# Reading a nanobody interface with a PTS EIIB domain

The target is a PTS EIIB type-1 domain-containing protein from Coriobacteriia, and the sequence used here may be just one domain of it.

Target sequence: MASIFERITEAFKSDDSEVVKEAVKAAATAGNILQAVGGKENVESVANCATRLRLTLKDTSKVDYAGCMAAGAIGIVKPEDEANGVHVVLGSDKVQNVTDAFKELL

The site is a largely helical surface that mixes nonpolar and charged side chains. The binder is a nanobody of 116 residues, numbered sequentially along its chain rather than by an antibody convention.

Starting nanobody: QVQLQESGGGLVQAGGSLRLSCVASGRSSVRLALVWFRQAPGKERKFVAAIVNDFTIYAESVKGRFTISRDNAKNTVHLQMNSLKPEDTAVYYCHSYDSRLDESYWGKGTQVTVSS

The two are predicted to dock like this:
């Protein structure tokens, strides 16, 4: 799977500034969330559903909720059936691009 | 909420150097992704260089001649442009994205003119 940085490089070859801008948006959002959840050393797993970035963290006490909201999160969910699970609600229009970027930053 | 201001443009002879700066102000940190674009007269804006977190990416036409860097403490991104060519003549714009507001911001641009 191409990294977000590879997509930016390929967009230059096609002169497609809109693709570059979209890739940068996803990377910025993912990077801000990654910082807010304690950095890559705190992340055990990453997945998504239709609206949520679904994380398993080593230490959920490191989550900066205000930082997640400042990064563009709509909400934060701690599912009862996942002991170290933290879900960042992003909505259907952002979630896949942000998840992909998040994986590339780990 | 992010305001961007470019500086450092000017007239320079081919082979010369310029250092552009983009200062971000407002409520957001410059840890946002920042991208330099340029627009020559009558052309579309084209990608020049980007800094995303700690990664840098360059257009092939500037690779090896331009260097992007970030000073997080000063909310500033620099573009060091060396070995300038007449084809580098353009208005250079910085661009960033605020993920909280889902908004993109552009500076007003700084003119770079490279004479032969």

The structures are models, and every gain or loss in binding is a prediction, with nothing measured. Each trial modifies the running best, initially the starting nanobody, and is compared with it.

## Trial 1: Y97R and D102F

Both substitutions fall in the binder's CDR3, where Y97 rests against target K25 and D102 grazes target K94. The variant ranks worse and has no reliable pose. Arginine beside K25 could be repelled, but the two changes cannot be separated.

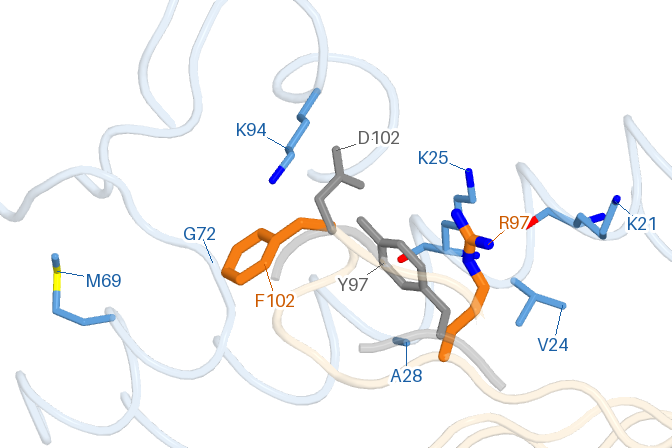
Y97R and D102F are overlaid on the earlier pose near target K25 and K94, with old side chains gray, new ones orange and target residues blue. Only one of the repeated predictions is pictured each time, with dashes for its possible hydrogen bonds; some don't hold up in repeat predictions, and the text doesn't count them.

## Trial 2: Y97F

Here the tyrosine against target K25 loses only its hydroxyl. This too ranks worse, and no dependable pose emerges. The ring alone seems insufficient, although the contacts do not reveal what the hydroxyl contributes.

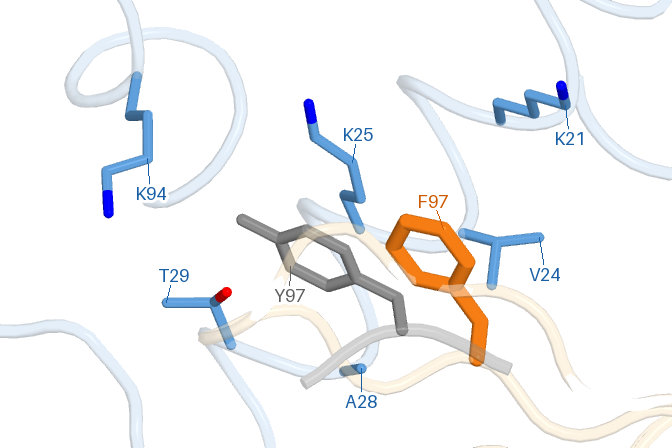
Y97F is shown with target K25, A28 and T29.

## Trial 3: Y97H

Histidine puts a smaller, polar ring where Y97 meets target K25. The design ranks worse, its placement uncertain. Together with Y97F, this suggests that tyrosine's reach and polar tip may both matter.

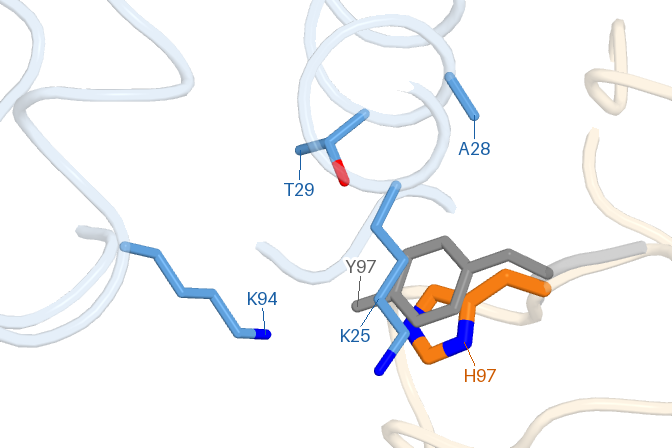
Y97H appears beside target K25, A28 and T29.

## Trial 4: V35W and R100I

In CDR1, V35 touches target V24. In CDR3, R100 lies against target A70, and their backbones share a hydrogen bond. The pair ranks worse, without a trustworthy pose. Tryptophan may be too bulky for the valine's place, though R100I could also be responsible.

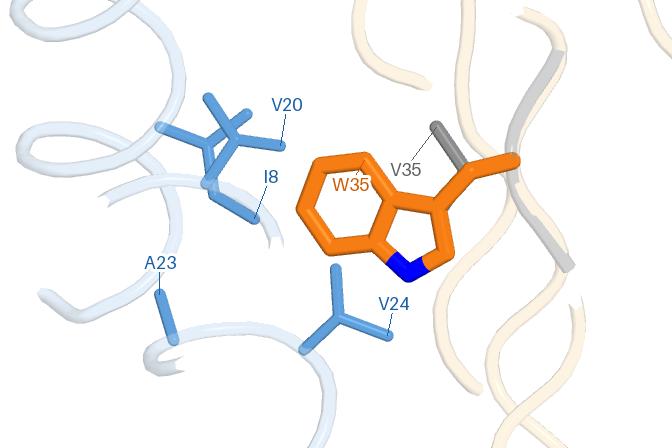
V35W is overlaid on the earlier pose near target V20, A23 and V24.

## Trial 5: A59L

A59, in CDR2, contacts target F12. With leucine the design ranks about the same and is not kept. L59 still touches F12, while binder F37 loses target S17, so the extra nonpolar bulk brings no evident benefit.

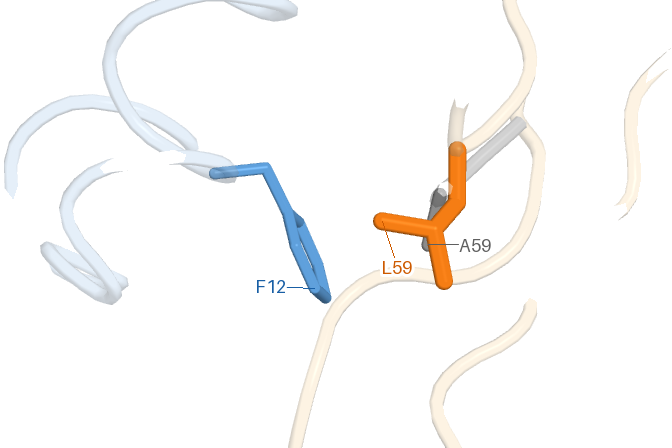
A59L is shown with target F12.

## Trial 6: Y97W and R100Y

Large aromatic side chains replace Y97, against target K25, and R100, against target A70. The result ranks worse and cannot be placed with confidence. Either ring might fit poorly here.

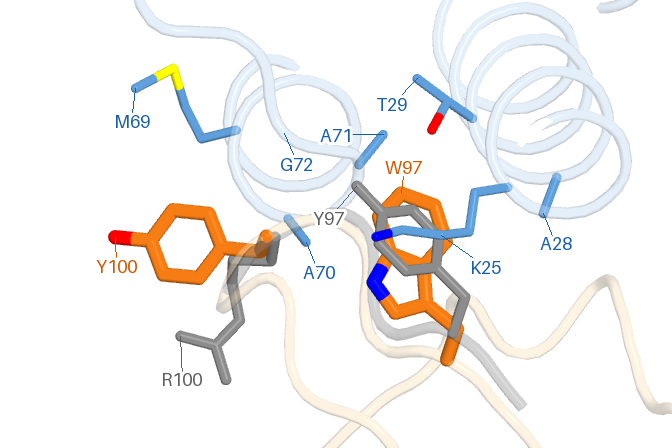
R100Y and Y97W are shown with target K25, A28, A70 and A71.

## Trial 7: D102R

This substitution reverses the charge of D102, which just reaches target K94. It ranks worse, leaving the pose unresolved. A plausible reading is that a positive side chain is unwelcome near the target's lysines.

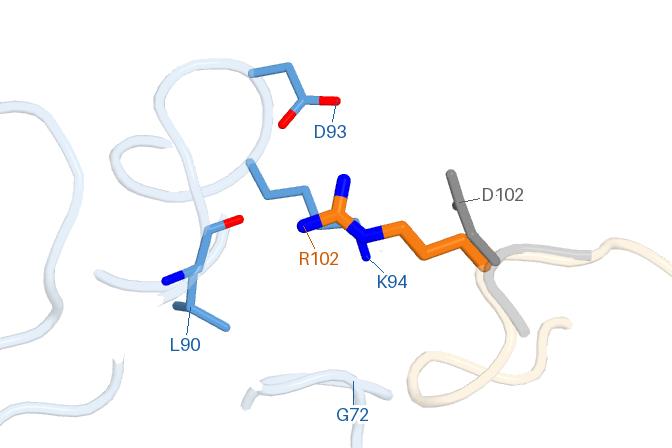
D102R is overlaid on the earlier pose near target D93 and K94.

## Trial 8: Y97E and R100E

Glutamate replaces both Y97, on target K25, and R100, on target A70. The variant ranks worse and yields no convincing pose. An acid might seem suited to K25, but losing the tyrosine could alone explain the outcome.

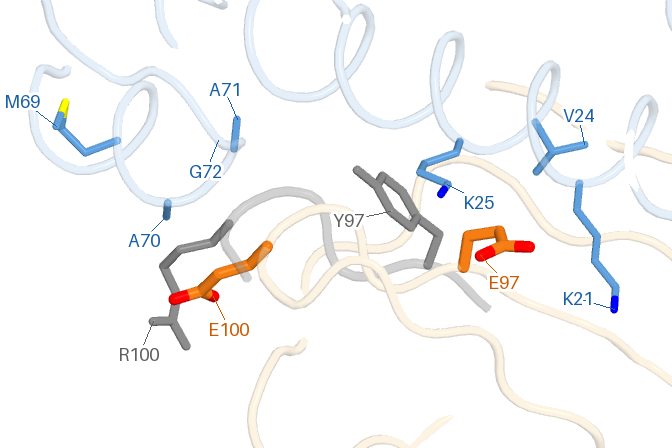
Y97E and R100E are shown with target K21, K25, A70 and A71.

## Trial 9: S104D

S104, in CDR3, makes only glancing contact with target K25. Aspartate ranks better and becomes the running best.

D104 forms a salt bridge with K25, the likely source of the gain, and Y97 is retained. Elsewhere, binder V30, V52 and I57 pick up target A70, A28 and F12, respectively. Binder F55 loses target F5, I57 loses I8, and A59 loses F12.

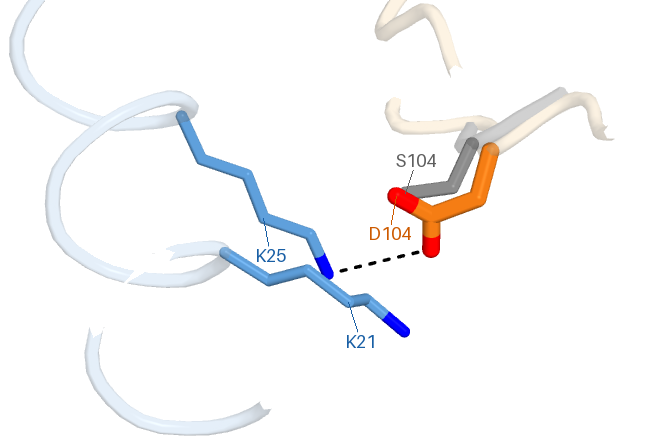
S104D is shown with target K21 and K25.

## Trial 10: R31Y and Y97R

R31, in CDR1, hydrogen-bonds through its backbone to target N32, while Y97 leans on target K25. The combination ranks far worse, with no credible pose. Given the earlier cost of replacing Y97, this says little about R31Y itself.

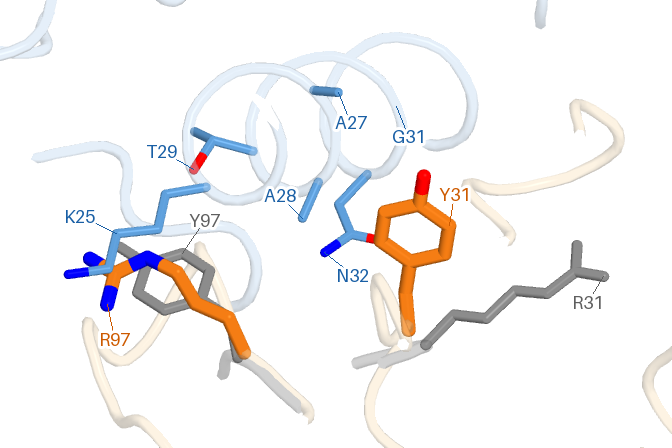
Y97R and R31Y are overlaid on the earlier pose near target K25, A28 and N32.

## Trial 11: V52F

V52, in CDR2, sits on target A27 and A28. Phenylalanine ranks about level with the running best, which stands. The ring keeps both alanines and reaches target F12 and V24, but binder V30 loses A70 and F37 loses S17 and K21. Those gains and losses may cancel.

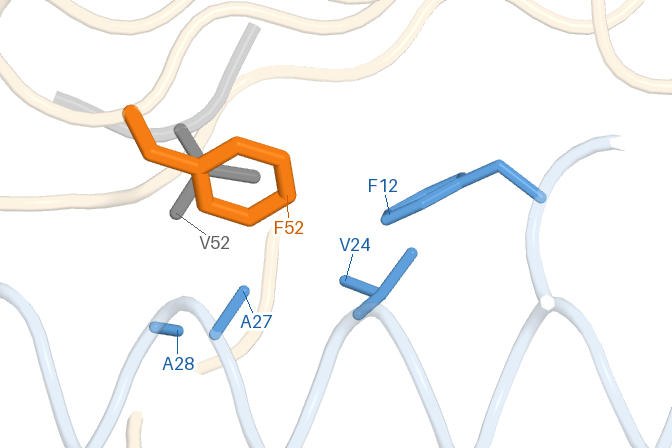
V52F is shown with target F12, V24, A27 and A28.

## Trial 12: V52I and R100E

V52, on target A27 and A28, grows by one carbon, and R100, on target A70, changes charge. Together they rank better, and both are carried forward.

I52 keeps the two alanines. E100 touches A70 and makes the backbone hydrogen bond seen in the starting design, while binder V30 loses A70. Snugger packing or reduced positive charge could be helping, but neither substitution is tested alone.

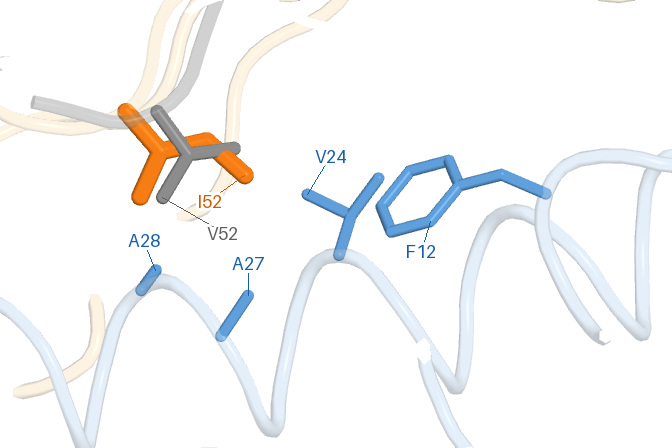
V52I is shown with target F12, V24, A27 and A28.

## Trial 13: I57H

I57, in CDR2, lies against target F12. With histidine there, the design ranks far worse. H57 still meets F12, and binder F47 and A50 gain target D15 and F12, respectively. However, I52 loses target A28 and the D104 salt bridge to K25 disappears. A polar ring probably suits this nonpolar patch poorly, with effects that spread across the interface.

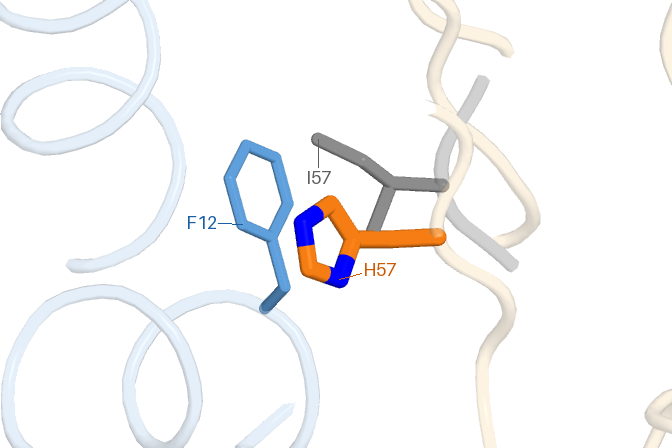
I57H is shown with target F12.

## Trial 14: E100I

E100 contacts target A70 and hydrogen-bonds with it, backbone to backbone. Isoleucine ranks far worse, and the model finds no reliable pose. Even a backbone bond can depend on the side chain: branching near the backbone may disturb the loop, or the position may prefer the polarity that arginine and glutamate share.

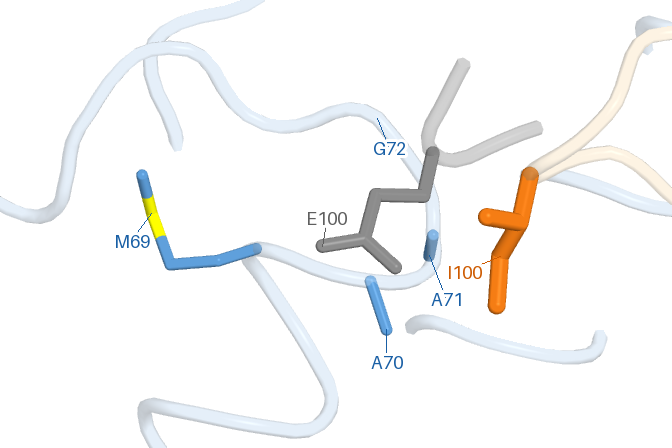
E100I is shown with target M69, A70, A71 and G72.

## Trial 15: N53F

N53, in CDR2, touches target G31 and hydrogen-bonds to target N32. The phenylalanine variant ranks far worse. F53 keeps G31 and reaches target L105, but the hydrogen bond is gone and binder I52 loses target A28. The added nonpolar contact apparently cannot replace a polar partner for N32.

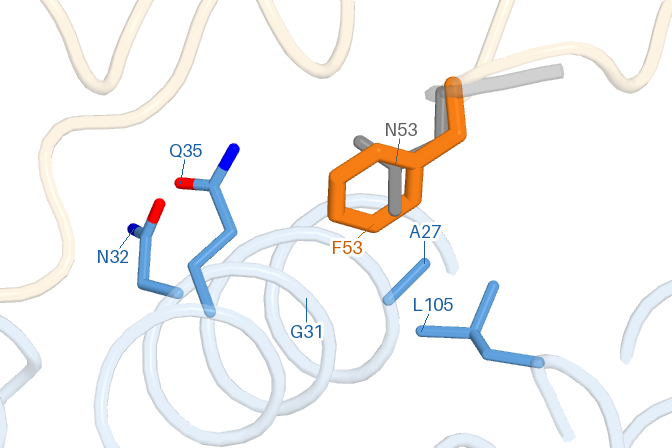
N53F is shown near target G31, N32 and L105, with the old binder overlaid on the new pose.

## Trial 16: Y97G

Glycine removes the side chain that Y97 lays against target K25. This ranks far worse and leaves no dependable pose. Lost packing and a more flexible CDR3 are both plausible causes.

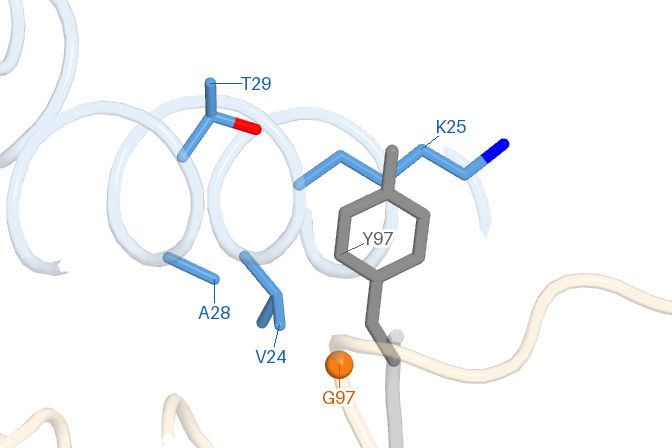
Y97G is overlaid on the earlier pose near target V24, K25 and A28.

## Trial 17: A33V

A33, in CDR1, only brushes target V24 and A28. Valine ranks better, giving a new running best.

V33 settles against A28 and the pose shifts. Binder L32 gains target N32 and Q35, and V35 gains F12, while F37 loses S17, F47 loses V20 and I52 loses A28. Valine probably fills space that alanine left open, though the repositioning may matter as much.

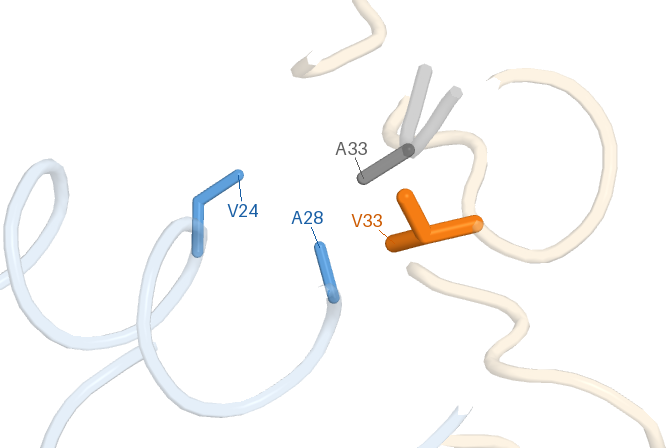
A33V is shown with target V24 and A28.

## Trial 18: I57H and S99T

I57 now contacts target I8, T9 and F12. S99, in CDR3, touches target T29 and hydrogen-bonds to N32 and the backbone of A71. The double substitution ranks far worse.

In a shifted pose, H57 touches only target F5. T99 keeps T29 and N32, adds packing with A28 and A71, and moves its backbone partner to A70. The contacts that L32 and V35 had just gained vanish. I57H was costly alone, so S99T cannot be judged.

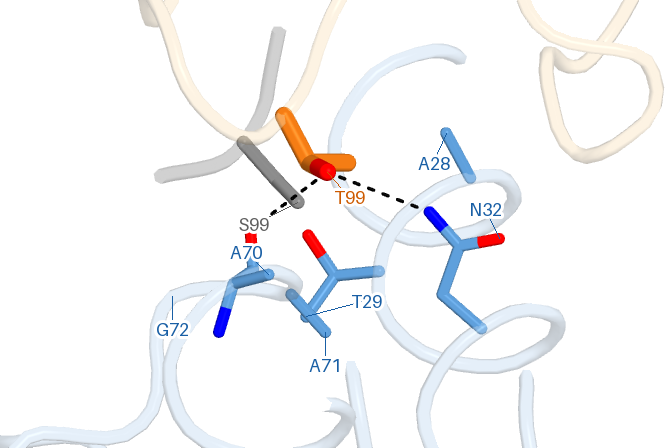
S99T is shown with target T29, N32, A70 and A71.

## The final design

The best design overall comes from trial 17 and carries A33V, V52I, R100E and S104D. It ranks far better than the start, and its interface is predicted with confidence.

Final nanobody: QVQLQESGGGLVQAGGSLRLSCVASGRSSVRLVLVWFRQAPGKERKFVAAIINDFTIYAESVKGRFTISRDNAKNTVHLQMNSLKPEDTAVYYCHSYDSELDEDYWGKGTQVTVSS

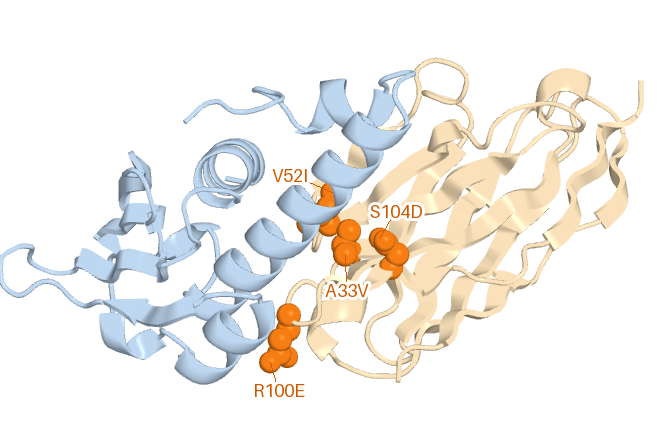
The final complex is shown with the target pale blue, the binder pale orange and the substituted side chains as orange spheres.

## What this target wants from a binder

The predictions favor nonpolar cover for target F12, supplied by binder V35, F47, A50 and I57. Beside target A27 and A28, they favor the moderate, branched side chains of I52 and V33. Greater bulk, as in A59L or V52F, brings no gain.

Around target K25, they favor tyrosine at binder position 97, where every replacement ranks worse, alone or paired. Acids at 102 and 104 also suit this region. S104D improves the ranking, although in the final model it is D102 that bridges to K25.

Near target N32, A70 and A71, the favored side chains are polar: asparagine at 53, the hydrogen-bonding S99, and glutamate at 100, whose benefit is not isolated from V52I.

The predictions argue against replacing Y97, and against histidine at 57, phenylalanine at 53, isoleucine at 100 and arginine at 102.